Mutations in an antibody Fv against an Hpt domain-containing protein

The target is an Hpt domain-containing protein from Bdellovibrionota, with this sequence: MQVPVELKIKYLSRRIQDIEKLKVSLDQGDYTLAVKLGHQVKGNAVTFDVPQIAFIGLEIEKAAKKQDKERVKILVEKMESAIANAQSSIHA

The starting Fv has a heavy chain (HC) and a light chain (LC), each numbered sequentially: VH: QVHLQQSGAELMKPGASVKISCKASGYTFKIHDLEWVKQRPGHGLEWIGDIIIPPDDPNYNENFKGKATFTADSSSNTAYMQLSSLTSEDSAVYYCARMTKKKKEIDVYWGQGTLVTVSA VL: DIVMTQSPSSLTVTAGEKVTMSCKSSQSLSRRLGLRYYLTWYQQIPGQPPKLLIYWDSTRISGVPDRFTGSGSGTDFTLTINSVQAEDLAVYYCQNYNPIRITFGAGTKLELK

Predicted structure:
Amino acid sequence: MQVPVELKIKYLSRRIQDIEKLKVSLDQGDYTLAVKLGHQVKGNAVTFDVPQIAFIGLEIEKAAKKQDKERVKILVEKMESAIANAQSSIHA
Amino acid sequence: QVHLQQSGAELMKPGASVKISCKASGYTFKIHDLEWVKQRPGHGLEWIGDIIIPPDDPNYNENFKGKATFTADSSSNTAYMQLSSLTSEDSAVYYCARMTKKKKEIDVYWGQGTLVTVSA
Amino acid sequence: DIVMTQSPSSLTVTAGEKVTMSCKSSQSLSRRLGLRYYLTWYQQIPGQPPKLLIYWDSTRISGVPDRFTGSGSGTDFTLTINSVQAEDLAVYYCQNYNPIRITFGAGTKLELK
């Protein structure tokens, strides 16, 4: 049920690092990281009490498989914003 | 109350692989973080990486990517670290450690250590 | 990577003395929720696994005696043992606890005269 707050902090920090790498790879036309991140977040975001990004992860995975660069970029920014909101709401 | 029991000492030849286990007992399946740490004789502590379980989210120190691989079996409360392509530099005591949180306090439980000796 | 430099490498003291040891990071450490720094102190008695003493730069674990005090900020951190006891003979490690990468200092060995 409850995820320890330190692990939620760690999870969110790792996803921000993934987004930084993903932005670089997208500019190079490489969708591999976007598919991987989308699939991962879709599968585990609920467990870390951030269900709002699970759906975004699904949408990223779908868009990345179609190599829809513009939609992936929009979704990545949406996920980045959702993660930032989740980080700011963690008040131990 | 949380106890981490590691597998026993290993005597290995160069080039081999070894798999160290870390079995948790005491309590209750929860999301937890398991750290792996290396300590060479006469040297300090070196962080290898961690894995958040479940679902498995491994994270490796760049210096150990390709050397260490983390897995877990949630049904047996056992985590594993495999070290590949062993050399004398891999001779060390290896620890697993688990962070827990009770109320608002953090604590870290350590396994007893596993000595790996790599001899030519 | 953030390098953690501990000084001195060893200390020899008399029981009851006040001991201070330094841990410096190559750059400012991350802060938990904008508050305390992710700086941890471990004690390792020979032949035993490390034992957590202090986390979030200054928070003592329950059961750790009051004589242990963590302080500092930014890049400069200190572990103080107010009145050294025989059971305090150990190596003390500082640790940068970072969500992505953890690094340890090389340790400060405390010996009794």

All structures and binding outcomes here are computed predictions, and none comes from an experiment.

The first mutant combines K to F at HC position 104 and I to V at HC 106, both in CDR-H3, with Y to M at LC 38 in CDR-L1. The set is predicted to be harmless but no help, so the starting design remains the baseline. Target E6 loses packing with HC 106, a hydrogen bond from LC Y38 and a salt bridge with LC R32, which suggests these contacts contribute little. HC 104 stays off the target.

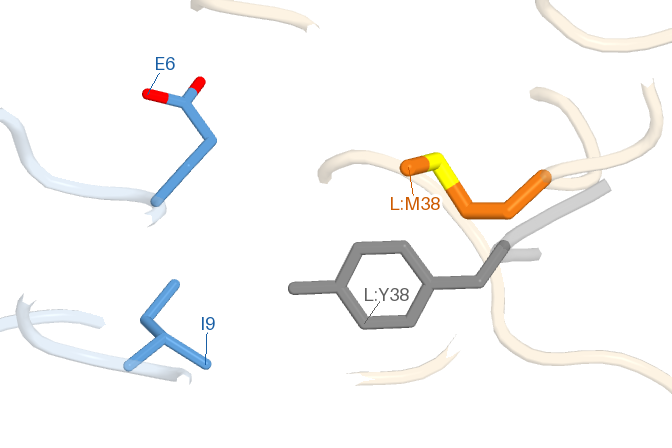
Y to M at LC 38 near target E6 and I9, with the old side chain gray, the new one orange and target residues blue. Here and below, any dashes link polar atoms that lie close in one sampled model; the text counts only contacts that most of the models share.

In CDR-H1, I to V at HC 31 with D to A at HC 33 gives a predicted loss. In the baseline, HC I31 rests against target V3 and T47, while HC D33 touches target L7 and pairs with K10. The mutant cannot be placed reliably, so the cause is unclear.

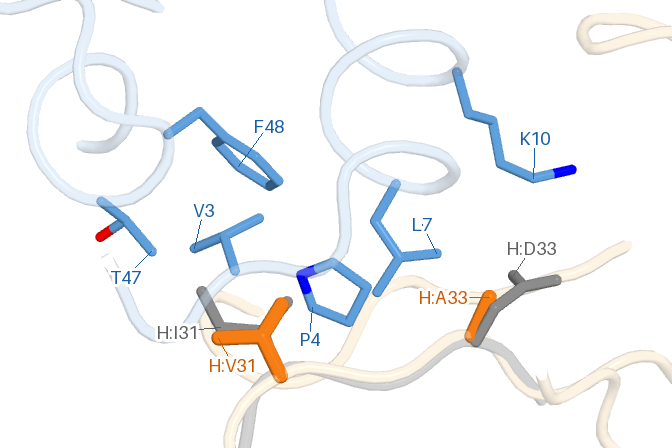
I to V at HC 31 and D to A at HC 33, with target V3, L7, K10 and T47.

P to F at HC 55 in CDR-H2 and T to V at HC 100 in CDR-H3 are together predicted to be helpful, and both enter the baseline. Where proline meets target N44 and T47, phenylalanine spreads across V3, K8, Y11, T47 and F48. Nearby, HC I52 trades target F48 for L7 and Y11. An aromatic ring plausibly suits this largely nonpolar patch, although HC V100, which makes no lasting contact, may contribute indirectly.

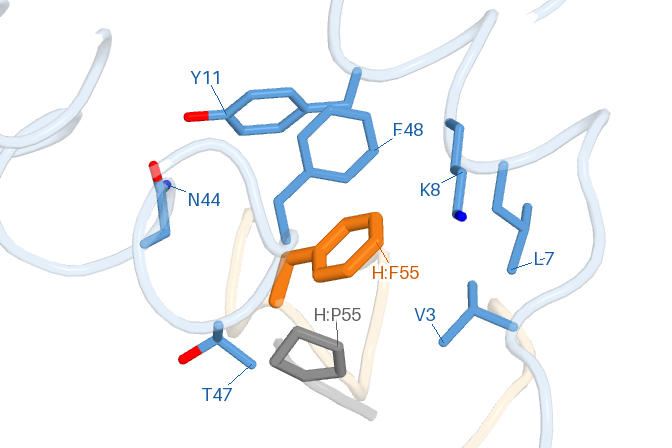
P to F at HC 55 among target V3, K8, Y11, T47 and F48, with the old binder overlaid on the new pose.

The next mutant carries I to L at HC 31, D to T at HC 33 and, in CDR-L3, I to V at LC 100. It is predicted to bind much more weakly. The original residues contact target M1 and P4, L7 and K10, and R14 and Q17, respectively. No dependable model shows which contacts survive.

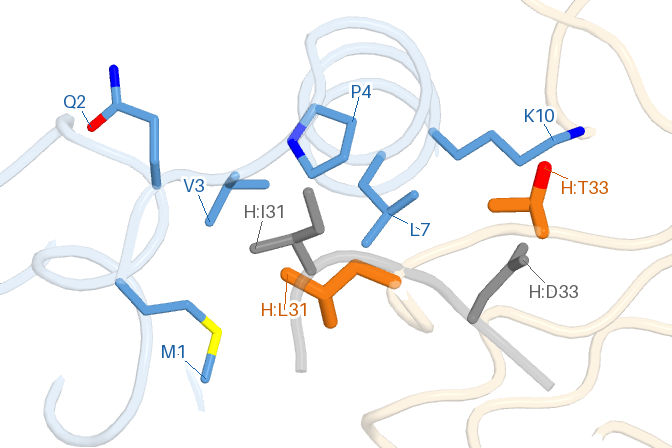
I to L at HC 31 and D to T at HC 33, with target M1, P4, L7 and K10.

A large predicted loss follows T to S at HC 28 in CDR-H1, with I to L at HC 52 and F to L at HC 55 in CDR-H2. The binder shifts, and HC L55 keeps target Y11 and F48 but exchanges V3, K8 and T47 for N44. HC L52 adds target R14 and F48, while HC 28 stays out of contact. Since both leucines preserve hydrophobicity, shape may be what matters.

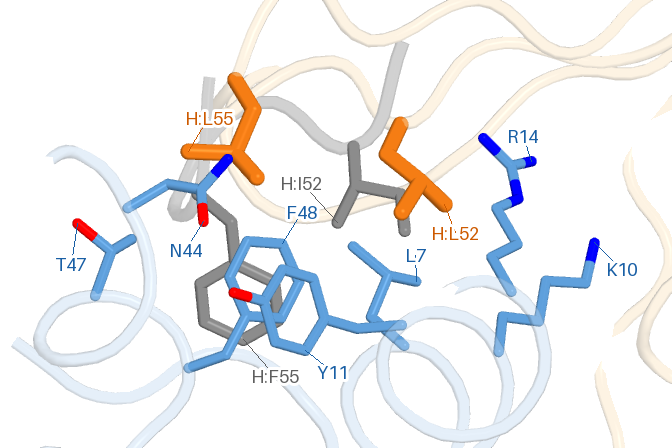
F to L at HC 55 and I to L at HC 52, with target L7, Y11, N44 and F48.

D to A at HC 33, K to I at HC 101 in CDR-H3 and I to L at LC 100 bring a large predicted gain, and all are carried forward. HC 33 swaps its salt bridge with target K10 for simple packing, perhaps affordable because HC E35 and D50 still pair with that lysine. LC L100 adds target S13 to R14 and Q17, HC 101 loses a glancing contact with target E6, and HC I52 regains target F48. No mutation can take sole credit, but the earlier loss involving HC A33 evidently depends on its context.

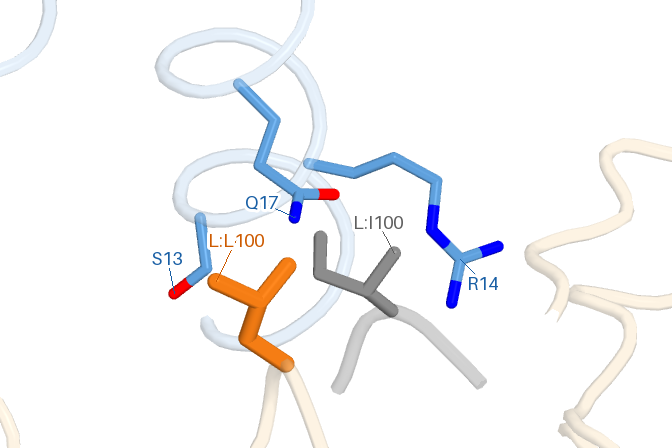
I to L at LC 100, beside target S13, R14 and Q17.

Against this baseline, I to D at HC 52 with G to N at LC 34 in CDR-L1 is predicted to be very harmful. HC I52 nestles among target L7, K10, Y11, R14 and F48, whereas LC G34 only grazes target H91. The mutant's placement is uncertain, but burying a carboxylate against nonpolar groups is probably costly, even with positive charges nearby.

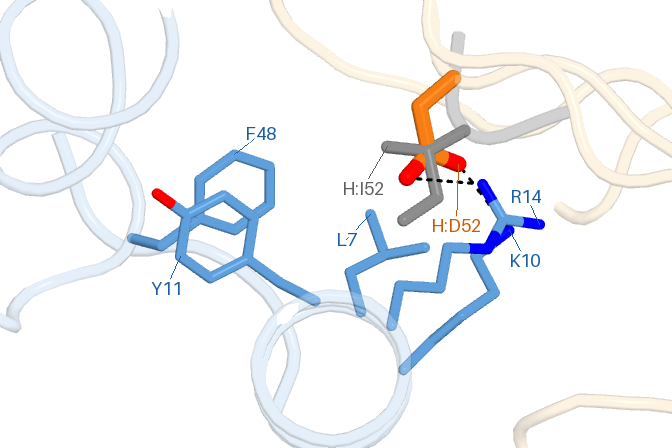
I to D at HC 52, among target L7, K10, Y11, R14 and F48.

With I to Y at HC 52 and L to V at LC 100, the Fv is predicted to bind much more weakly. No trustworthy complex emerges. Tyrosine may be too bulky for the isoleucine's niche, and valine may be too short to span target S13, R14 and Q17.

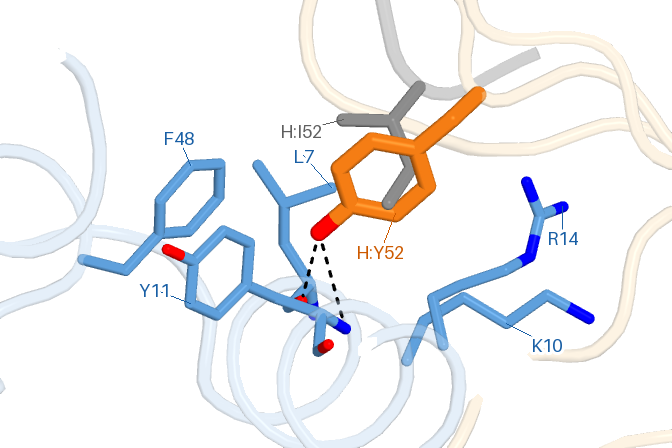
I to Y at HC 52, among target L7, K10, Y11, R14 and F48.

Changing D to W at both HC 50 and HC 57 in CDR-H2 produces a large predicted loss. HC D50 forms salt bridges with target K10 and R14, and HC D57 pairs with target R15 and makes a backbone hydrogen bond with R14. The new arrangement is unresolved, but large neutral rings cannot replace those charge pairs.

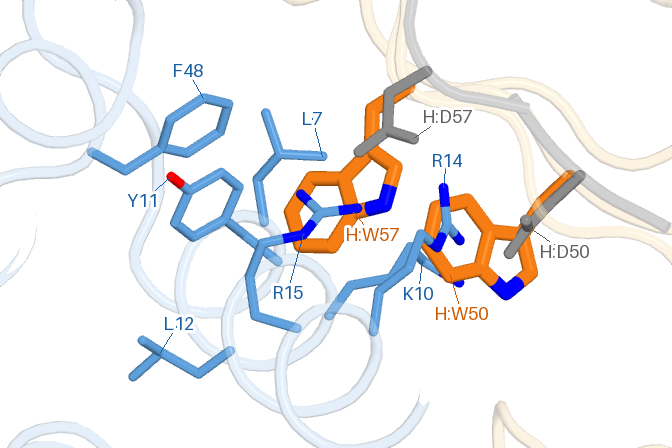
D to W at HC 50 and 57 near target K10, R14 and R15, with the mutant overlaid on the baseline pose.

I to V at HC 31, D to E at HC 57 and M to L at HC 99 in CDR-H3 are jointly predicted to be very harmful. The local contacts do not explain this: HC V31 keeps target M1 and P4, HC E57 adds a salt bridge with target R14, and HC L99 just brushes target E6. The cost may lie elsewhere, as HC I52 loses target Y11 and F48.

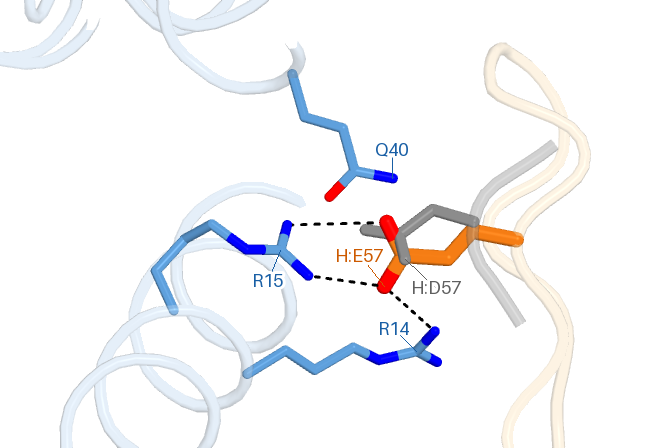
D to E at HC 57, with target R14, R15 and Q40.

Another mutant joins H to I at HC 32 in CDR-H1, V to H at HC 100 and L to K at LC 33 in CDR-L1. Predicted binding is far weaker. In the baseline, HC H32 lies against target P4 and HC V100 against target E6, while LC L33 has no stable partner. Either contact could be disturbed, but the modelled complex is too uncertain to tell.

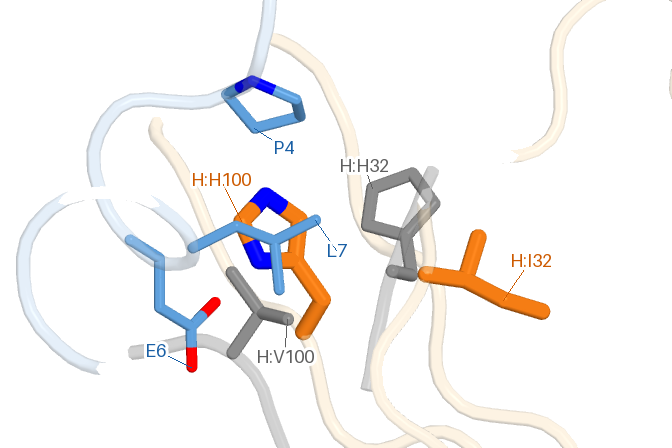
V to H at HC 100 and H to I at HC 32, with target P4, E6 and L7.

Pairing I to Q at HC 52 with K to N at HC 102 in CDR-H3 gives a large predicted loss. Glutamine retains only target L7 and K10, and asparagine drops the lysine's salt bridge with target E6. The bridges from HC D50 to target R14 and HC D57 to target R15 also vanish, suggesting that nonpolar packing at HC 52 helps hold neighbouring charges in register.

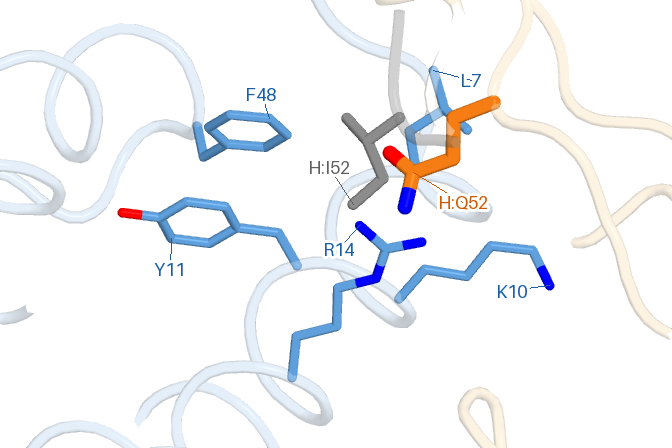
I to Q at HC 52, among target L7, K10, Y11, R14 and F48.

The combination of V to I at HC 100, L to I at LC 35 in CDR-L1 and L to F at LC 100 is predicted to be harmful. HC 100 still meets target E6, but LC 35 loses its faint touch on target S13, and LC F100 keeps only target Q17. The rigid ring may follow this helix less closely than leucine does.

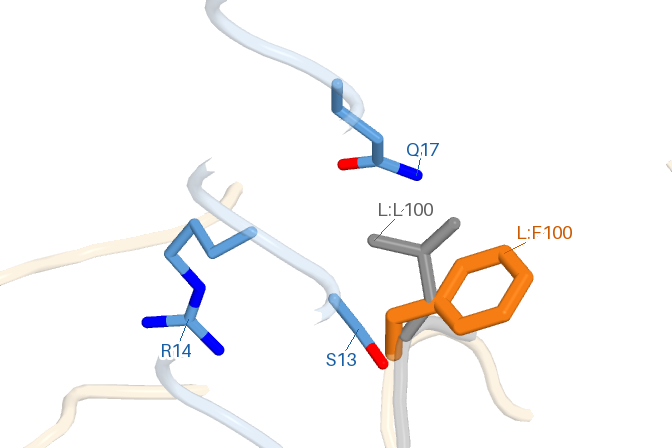
L to F at LC 100, beside target S13, R14 and Q17.

A mutant with I to V at HC 31 and P to L at HC 54 in CDR-H2 is predicted to bind much more weakly. Valine loses target M1. Proline sits against target L7 and F48, whereas leucine merely skims V3 and T47, and HC I52 also loses target F48. The proline's constrained backbone may shape the loop for this patch.

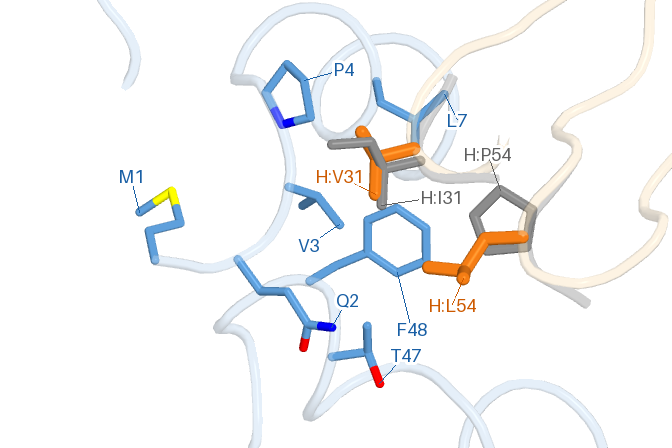
I to V at HC 31 and P to L at HC 54, with target M1, P4, L7 and F48.

Further along CDR-H2, P to D at HC 58 and N to T at HC 59 yield a large predicted loss. Before and after, HC 58 grazes target R14 and HC 59 packs against it, so the contacts offer no explanation.

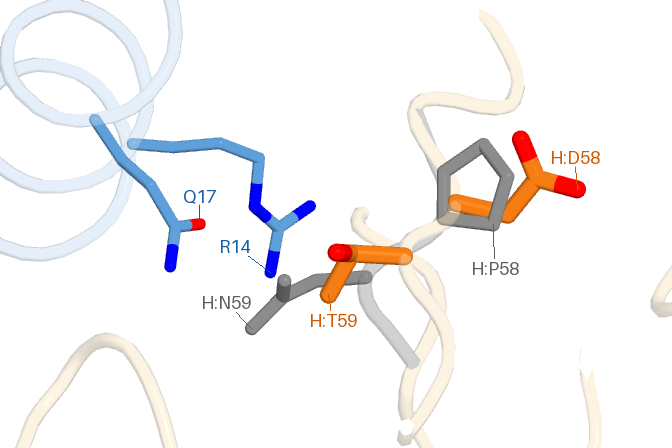
P to D at HC 58 and N to T at HC 59, with target R14 and Q17.

F to Y at HC 55, D to T at HC 57 and R to F at LC 101 in CDR-L3 are predicted to be very harmful together. In the baseline, HC F55 covers target N44, T47 and F48, and LC R101 has no persistent contact. No reliable binding mode is found. Threonine cannot keep the aspartate's salt bridge with target R15, and tyrosine's hydroxyl may fit poorly.

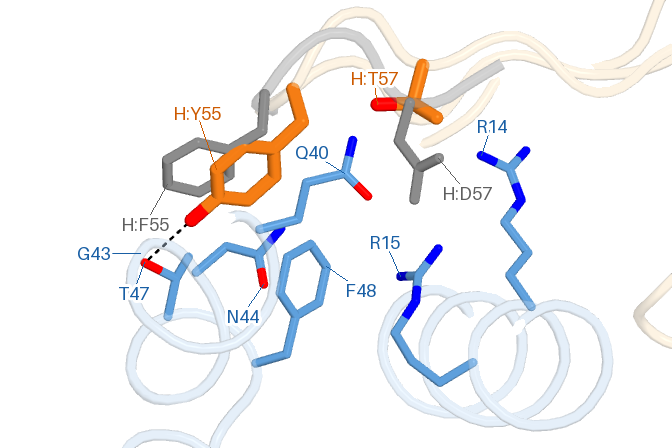
F to Y at HC 55 and D to T at HC 57, with target R14, R15, N44, T47 and F48.

For H to N at HC 32 with N to K at HC 59, the predicted loss is large. HC N32 only brushes target P4 and L7, while HC K59 keeps target R14 and adds a hydrogen bond to Q17. Looser packing on target P4, or a positive charge beside target R14, may outweigh that bond.

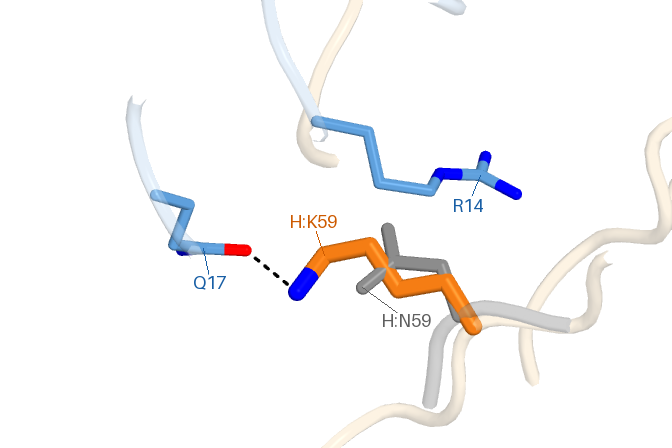
N to K at HC 59, with target R14 and Q17.

The best design overall is the sixth mutant, which is predicted to bind far more tightly than the start and has a confidently modelled interface. It carries D to A at HC 33, P to F at HC 55, T to V at HC 100, K to I at HC 101 and I to L at LC 100.

Its sequence is: VH: QVHLQQSGAELMKPGASVKISCKASGYTFKIHALEWVKQRPGHGLEWIGDIIIPFDDPNYNENFKGKATFTADSSSNTAYMQLSSLTSEDSAVYYCARMVIKKKEIDVYWGQGTLVTVSA VL: DIVMTQSPSSLTVTAGEKVTMSCKSSQSLSRRLGLRYYLTWYQQIPGQPPKLLIYWDSTRISGVPDRFTGSGSGTDFTLTINSVQAEDLAVYYCQNYNPLRITFGAGTKLELK

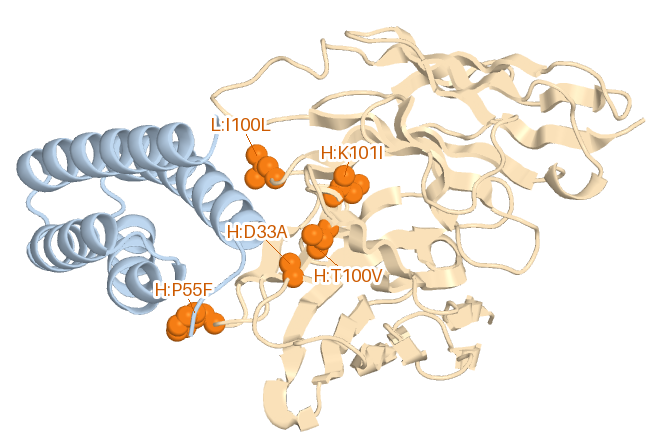
The final complex, with the target pale blue, the binder pale orange and side chains that differ from the start as orange spheres.

For this target, the predictions favor a closely fitted nonpolar CDR-H2, with HC I52, P54 and F55 covering target L7, Y11, T47 and F48. Beside it they favor acidic side chains, HC E35, D50 and D57, facing target K10, R14 and R15, while a small alanine suffices at HC 33. At the edges, the favored design sets LC L100 along target S13, R14 and Q17, HC I31 and H32 against target P4, and HC V100 and K102 against target E6.

Because the mutations come in groups, advice on any one position is an inference. The predictions disfavor polar or aromatic replacements at HC 52, removal of the acids at HC 50 and 57, and valine or phenylalanine at LC 100. Even conservative changes at HC 31, 52, 57 and 59 occur only in mutants with predicted losses, so preserving shape appears to matter alongside preserving chemistry.